Scientist: An arginine flanked by lysines marks this site on the target, a DUF4142 domain-containing protein from Cruoricaptor ignavus. The binder is a 63-residue minibinder.

Target sequence: MKFLISLFAAFTILLQVSTEELRSFYPKASESHQNAKTFVEMAERSNASDVAGKAYKAAAKVILSKFEKGAGRKEMISGGIKSLESLIAANPRNTELRVIRMSLQENLPGIVGYKKNLAEDKKFILEHYKSENKRTQQLIRDFSEYSKTMTPTEKAMLK

Starting binder: NKLKKKIIKIFKKIIKILYKILKKLKKKKKKLKKKDPALDQAIMDTEDAIYDLEYAVGELESD

Structure prediction before any mutation:
């Protein structure tokens, strides 16, 4: 009995998804229904003890809602937004969270009513870029390639 | 191209009409004392249509 319980616990830990795996998959997550489902499954298997991991879990709900309808879509959007806004409120200087929020707000339809932070988050990201570590700088540069809000001049600042 | 620009223009016109319909449906709901499941469904379907069309416009504009 104790041996089997220990083996089961080790197996479940080996199946866990890291925040870095979530971060690496995130740019692909909205490309298809299958990718959105895969990202949600990855987020569900994540330990999510860190702020960024929690933010990717919230984003996964919002991304998957693109392929849902009706009340289910509304619940996924509102749940994901509520979680992300709580994380940002608790961690207002975390640049990665601002990138995630800006990415979601850029791509959500206007009917959702979640676009008010685009200018604020863009300003924050651009002002903090040079002081960020290399991982966060790379994240910002990768995002800038897909950003609908950043101008060509602003993208050029991120070299 | 010219076809994509025409499609975007048509979708935006439909979106404007759907927002007007949605406003009227919500106003009607606000005046009712009782729940009306048919009205609630009409509101939901209108919101879904706006959502999908706004998504489509965004995709077309980013190409």
């Amino acid at each position: 009995m104790k041996f089997l319980i220990s083996l089961f616990a080790a197996f479940t830990i080996l199946l866990q998804v890291s925040t870095e795996e979530l971060r690496s998959f995130y740019p692909k997550a909205s490309e298809s229904h299958q990718n959105a489902k895969t990202f949600v499954e990855m987020a569900e298997r994540s330990n999510a003890s860190d702020v960024a991991g929690k933010a990717y879990k919230a984003a996964a709900k919002v991304i998957l809602s693109k392929f849902e309808k009706g009340a289910g879509r509304k619940e996924m959007i509102s749940g994901g937004i509520k979680s992300l806004e709580s994380l940002i409120a608790a961690n207002p200087r975390n640049t990665e969270l601002r990138v995630i929020r800006m990415s979601l707000q850029e791509n959500l339809p206007g009917i959702v009513g979640y676009k008010k932070n685009l200018a604020e988050d863009k300003k924050f990201i651009l002002e903090h870029y040079k002081s960020e570590n290399k991982r966060t700088q790379q994240l910002i540069r990768d995002f800038s390639e897909y950003s609908k809000t950043m101008t060509p001049t602003e993208k050029a600042m991120l070299k | 191209n010219k076809l994509k620009k025409k499609i975007i223009k048509i979708f935006k016109k439909i979106i404007k009409i759907l927002y007007k319909i949605l406003k009227k449906l919500k106003k009607k709901k606000k005046k009712l004392k009782k729940k009306d499941p048919a009205l609630d469904q009409a509101i939901m379907d209108t919101e879904d249509a706006i959502y999908d069309l706004e998504y489509a416009v965004g995709e077309l504009e980013s190409d």

How do they meet?

Colleague: All the structures and effects here come from computation, with no experiment behind them. That arginine is the target's R73, near K66, K69 and K74. The binder's second helix faces them with E47, D48 and D52, while its M44 lies against target G70, A71 and K74. Binder Y51 reaches from K66 and R73 to a nonpolar patch of P109, I111 and V112, with Y55 alongside. Binder I50 rests on I111, and E54 and the first helix's Y19 hydrogen-bond to the target backbone there.

Scientist: Take the starting binder as the parent sequence. What does L22->W/D48->N do?

Colleague: It is predicted to diminish binding. W22, on the first helix, leans more fully on target I111, as does E47. But D48 has a salt bridge to target R73, a hydrogen bond to the G70 backbone and contact with K69, whereas neutral N48 manages only a hydrogen bond to R73. That loss may outweigh the added packing.

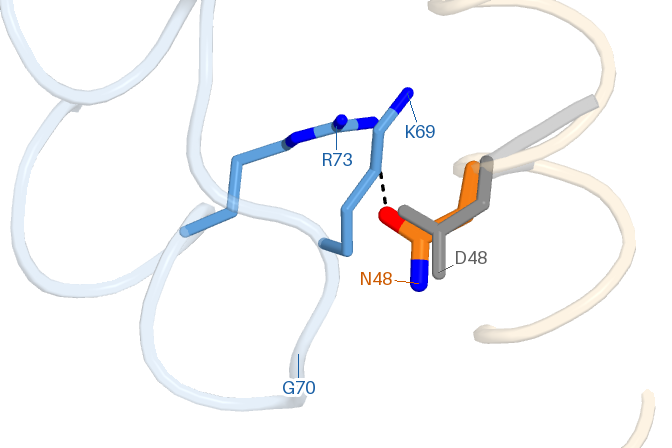
D48->N beside target K69, G70 and R73, with the old side chain gray, the new one orange and target residues blue. Each close-up shows one of several predicted models, with close polar atoms joined by dashes; some don't hold up in repeat predictions, and the text doesn't count them.

Scientist: What about E47->D/E54->Q/Y55->W?

Colleague: That is computed to be strongly unfavorable, and the variant has no reliable placement. In the parent, E47 pairs with target K74, E54 bonds to the G110 and I111 backbone, and Y55 covers K66 and P109. With all three changed, no single swap can be blamed.

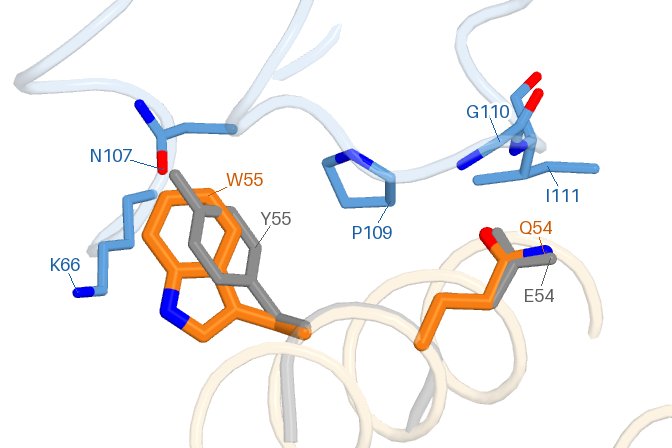
Y55->W and E54->Q laid onto the parent's pose, near target K66, P109, G110 and I111.

Scientist: And M44->N/D48->Q/S62->Y?

Colleague: The variant is predicted to diminish binding sharply. Y62, near the binder's end, gains contact with target K148. However, small, polar N44 gives up methionine's hold on G70, A71 and K74, and uncharged Q48 only grazes K69, G70 and R73. The peripheral gain apparently cannot cover those losses.

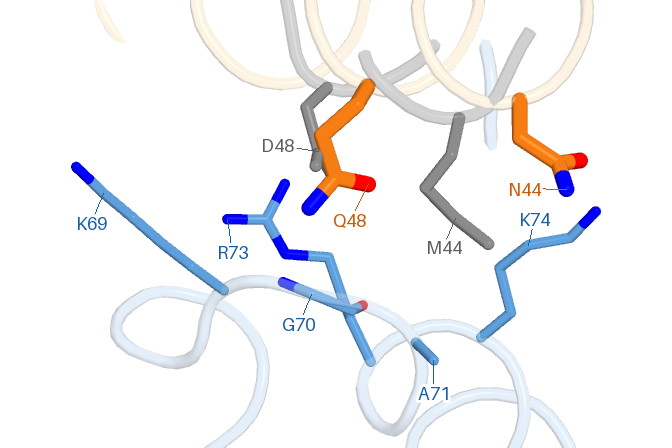
D48->Q and M44->N near target K69, G70, A71, R73 and K74.

Scientist: How does M44->N/D48->E/Y55->L fare?

Colleague: It is computed to be unfavorable. L55 still meets target K66 and P109, but N44 merely brushes K74. E48 keeps the G70 backbone bond and loses the R73 salt bridge despite its charge, which suggests that side-chain length matters there.

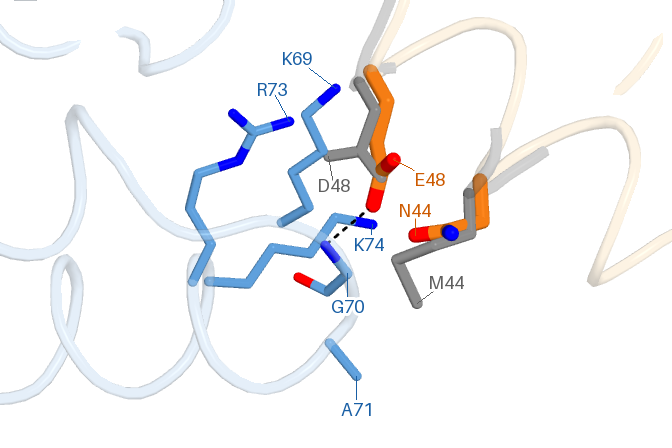
D48->E and M44->N with target K69, G70, A71, R73 and K74.

Scientist: What happens with Y55->R alone?

Colleague: This swap is predicted to diminish binding. Arginine lies along target K66 and hydrogen-bonds to its backbone, but abandons P109. A ring probably suits the proline better, and another positive charge may be unwelcome beside a lysine.

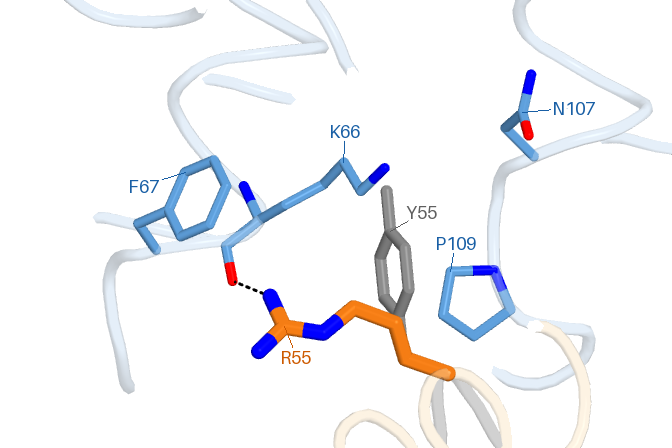
Y55->R near target K66, F67, N107 and P109.

Scientist: And E47->F?

Colleague: It is predicted to boost binding, so it enters the parent sequence. The salt bridge to target K74 goes, and phenylalanine instead nestles against both K74 and I111. Lysine has a long hydrocarbon stem, so covering it and the isoleucine plausibly repays the lost charge pair.

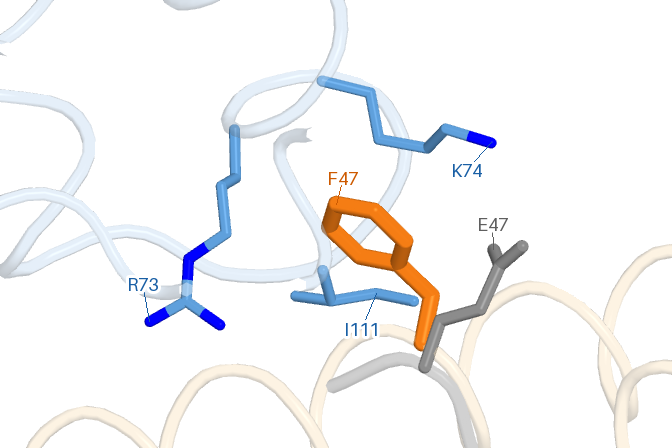
E47->F among target R73, K74 and I111.

Scientist: What does D52->F do to that new parent?

Colleague: It is computed to be highly unfavorable. D52 forms salt bridges with target K69 and R73, while phenylalanine only rests against K69. The hydrogen bond that binder Y55 makes to K66 in this parent also disappears. This spot seems to need a charge partner more than a nonpolar cover.

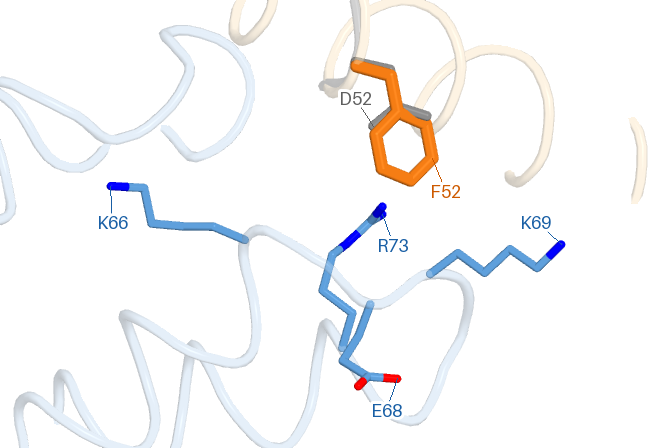
D52->F beside target K66, E68, K69 and R73.

Scientist: How about D48->E/I50->F/Y55->F?

Colleague: Together they are predicted to diminish binding greatly, leaving the binder's position uncertain. They lengthen the acid at target R73, enlarge the side chain on I111 and remove the hydroxyl near K66. Any of these could contribute.

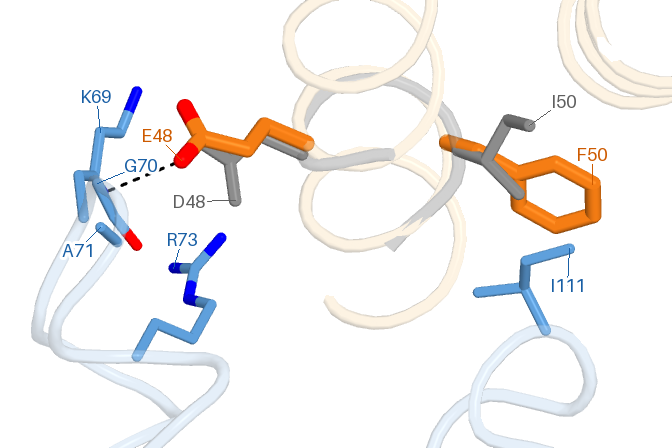
D48->E and I50->F near target K69, G70, R73 and I111.

Scientist: What is the effect of E54->Q by itself?

Colleague: It is computed to be unfavorable. Glutamine keeps the packing against target P109 and G110 and the backbone bonds to G110 and I111, so the contacts don't explain it. Perhaps a charged carboxylate accepts those hydrogen bonds better than an amide does.

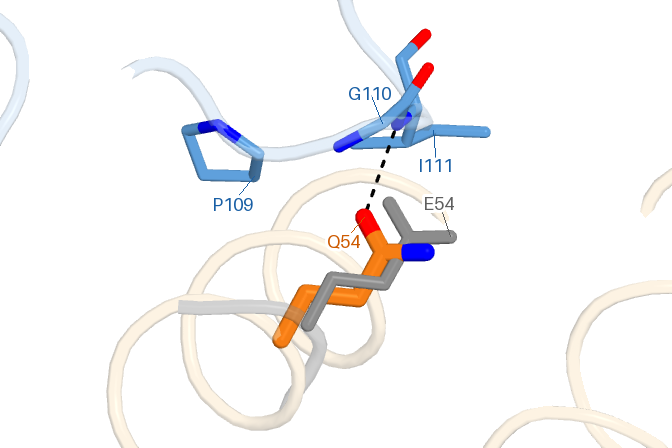
E54->Q against target P109, G110 and I111.

Scientist: And Y51->W/E54->L?

Colleague: A steep drop in binding is predicted, with no trustworthy arrangement of the pair. The parent's Y51 sits among target K66, R73, I77, P109, I111 and V112, where tryptophan may be too large. Leucine's side chain, meanwhile, cannot make the hydrogen bonds of E54.

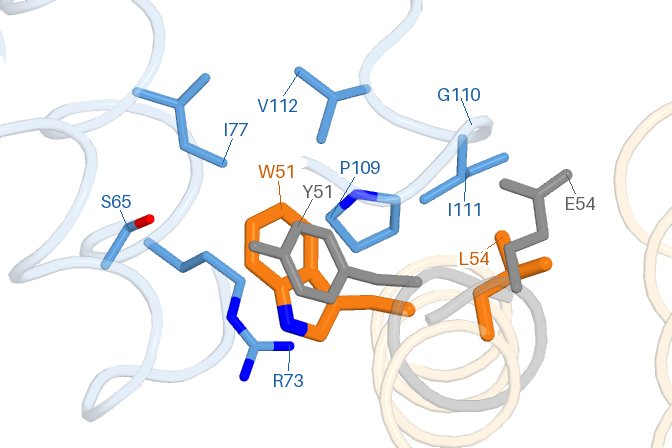
Y51->W and E54->L with target R73, I77, P109, G110, I111 and V112.

Scientist: What comes of Y19->Q/D48->K/E54->I?

Colleague: The combination is computed to be very unfavorable, and it finds no dependable fit. It removes the ring at target I111 and the acid bonded to the G110 and I111 backbone. It also puts a positive charge where D48 pairs with R73, which likely causes repulsion.

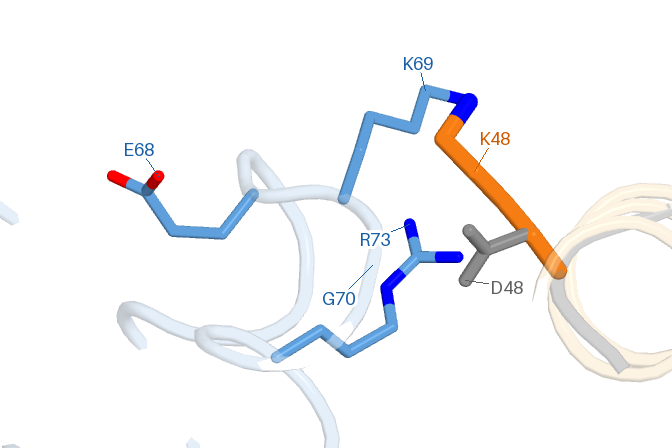
D48->K laid onto the parent's pose, beside target E68, K69, G70 and R73.

Scientist: And M44->I/D48->Y/Y51->K?

Colleague: That variant is predicted to diminish binding severely, and where it sits is unresolved. Branched isoleucine replaces the flexible methionine on target G70 and A71, R73 loses an acidic partner, and lysine replaces the central ring. Their separate costs are unknown.

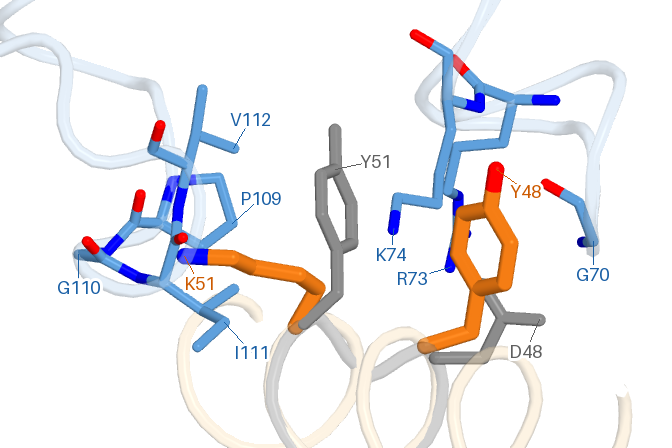
Y51->K and D48->Y laid onto the parent's pose, near target G70, R73, P109 and I111.

Scientist: What about D48->Q/G58->W/S62->Y?

Colleague: It is computed to be strongly unfavorable, without a credible docked structure. G58 and S62 only skim target K148 in the parent, and both become bulky. Crowding is possible, but neutralizing the acid at R73 could also account for it.

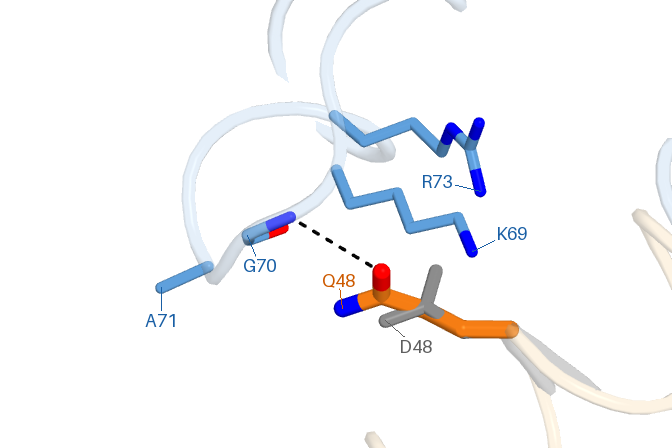
D48->Q near target K69, G70, A71 and R73.

Scientist: How does Y51->F/Y55->W turn out?

Colleague: The pair is predicted to boost binding and joins F47 in the parent sequence. F51 keeps all of tyrosine's neighbors, so the hydroxyl looks dispensable. W55 gives up the hydrogen bond to target K66 but spreads across K66, L108 and P109, and binder E59 gains a salt bridge to K66. Broader nonpolar coverage may help, though neither swap is isolated. Tryptophan's presence here suggests it was not the sole trouble in E47->D/E54->Q/Y55->W.

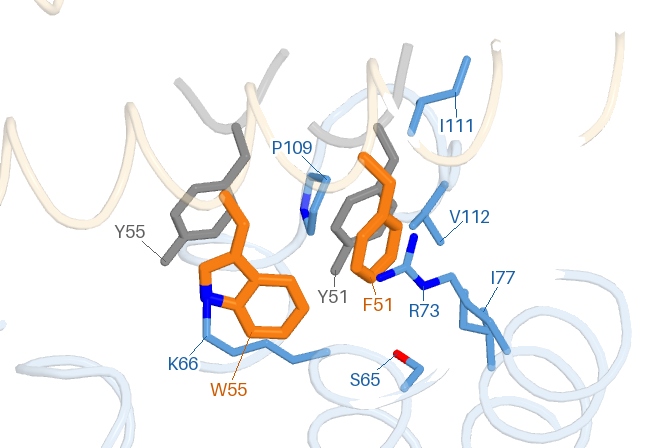
Y51->F and Y55->W with target K66, R73, I77, P109, I111 and V112.

Scientist: And D48->W/G58->V?

Colleague: A large loss of binding is predicted. W48 lies against target R73, K74 and I77, V58 reaches N107, and E59 settles against K66. Yet the salt bridge and backbone bond of D48 vanish, M44 leaves G70 and F47 leaves K74. The bulky ring seems to displace its neighbors.

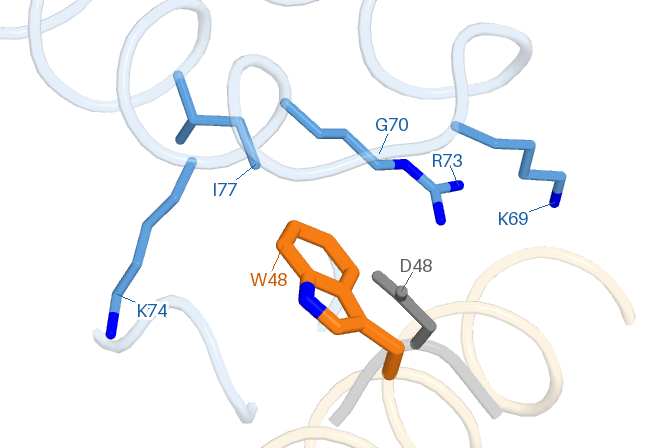
D48->W among target K69, G70, R73, K74 and I77.

Scientist: What does L32->K do?

Colleague: It is computed to be about neutral, and the parent stays as it is. Neither side chain at this first-helix position keeps any contact with the target, which probably explains the tolerance.

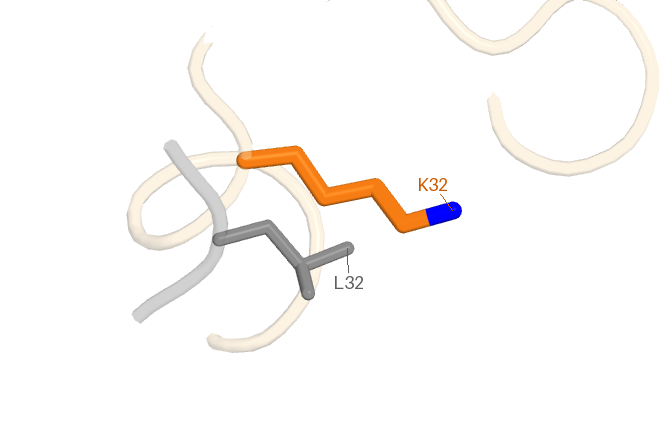
L32->K, with no target residue close enough to be drawn.

Scientist: And D48->S?

Colleague: That single swap is predicted to diminish binding drastically. Serine hardly reaches target R73, the K69 contact and G70 backbone bond are gone, and binder M44 slips off G70. With nothing else changed, this is the clearest sign that the aspartate anchors this part of the interface.

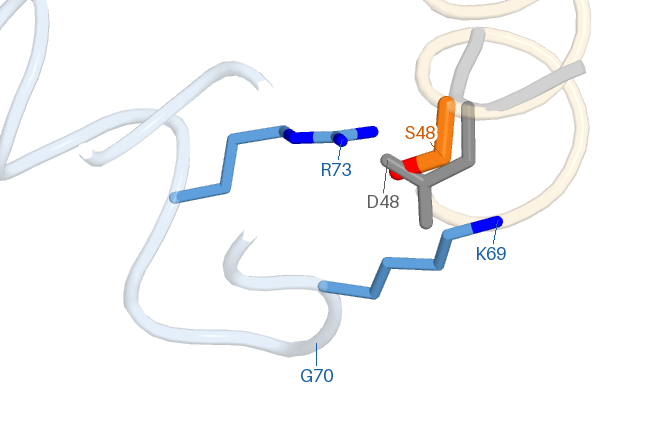
D48->S beside target K69, G70 and R73.

Scientist: What about F47->D/A49->K/E59->D?

Colleague: It is computed to be favorable, and all three swaps are kept. D47 trades the ring's contact with target K74 and I111 for a salt bridge to K74. D59 preserves the salt bridge to K66, and position 49 stays clear of the target. Shorter acids may hold their lysines with less lost flexibility, but the contacts don't reveal which swap helps, or whether aspartate alone beats phenylalanine at 47.

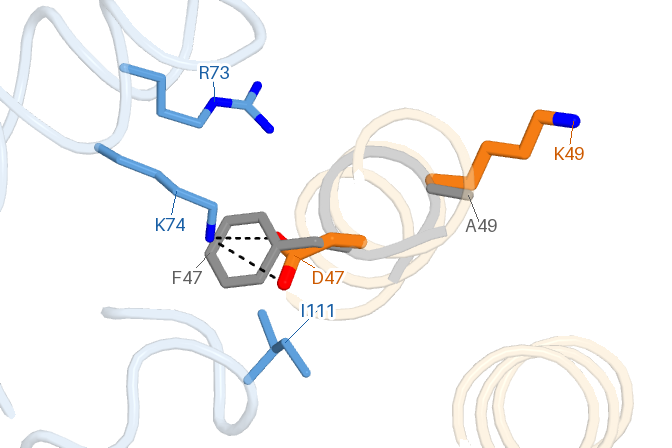
F47->D and A49->K near target R73, K74 and I111.

Scientist: Which design is best overall?

Colleague: This last one, which differs from the start by E47->D/A49->K/Y51->F/Y55->W/E59->D. It is predicted to bind far better, with a confidently modelled interface that also includes a hydrogen bond from its G58 backbone to target K148.

Final binder: NKLKKKIIKIFKKIIKILYKILKKLKKKKKKLKKKDPALDQAIMDTDDKIFDLEWAVGDLESD

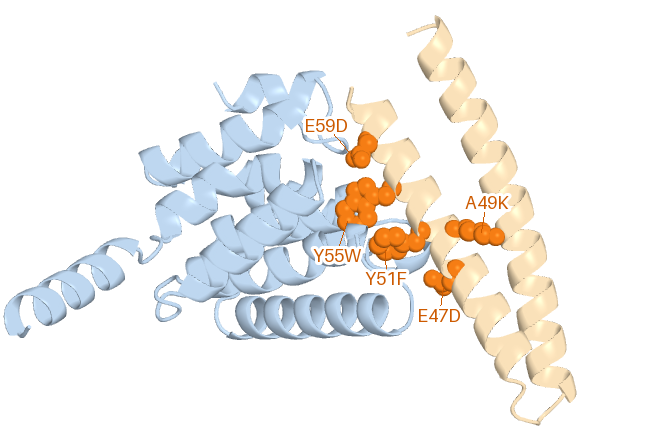
The final complex, with the target pale blue, the binder pale orange and side chains that differ from the start as orange spheres.

Scientist: So what does this target want from a binder?

Colleague: The predictions favor acids facing its basic residues and aromatic rings on its nonpolar patch. On the binder, that means aspartate at 48 for R73 and the G70 backbone, aspartate at 52 for K69 and R73, and glutamate at 54 for the G110 and I111 backbone. Phenylalanine at 51 and tryptophan at 55 work as a pair around P109, with an acid at 59 for K66. Position 47 accepts either an acid or a ring against K74. Y19, M44 and I50 supply supporting contacts, though none is changed on its own.

The predictions argue against neutralizing 52 or 54, putting arginine at 55, or replacing D48, since every variant that does so fares worse, even with glutamate at 48. Extra bulk at 22, 58 or 62 never makes up for losing that aspartate.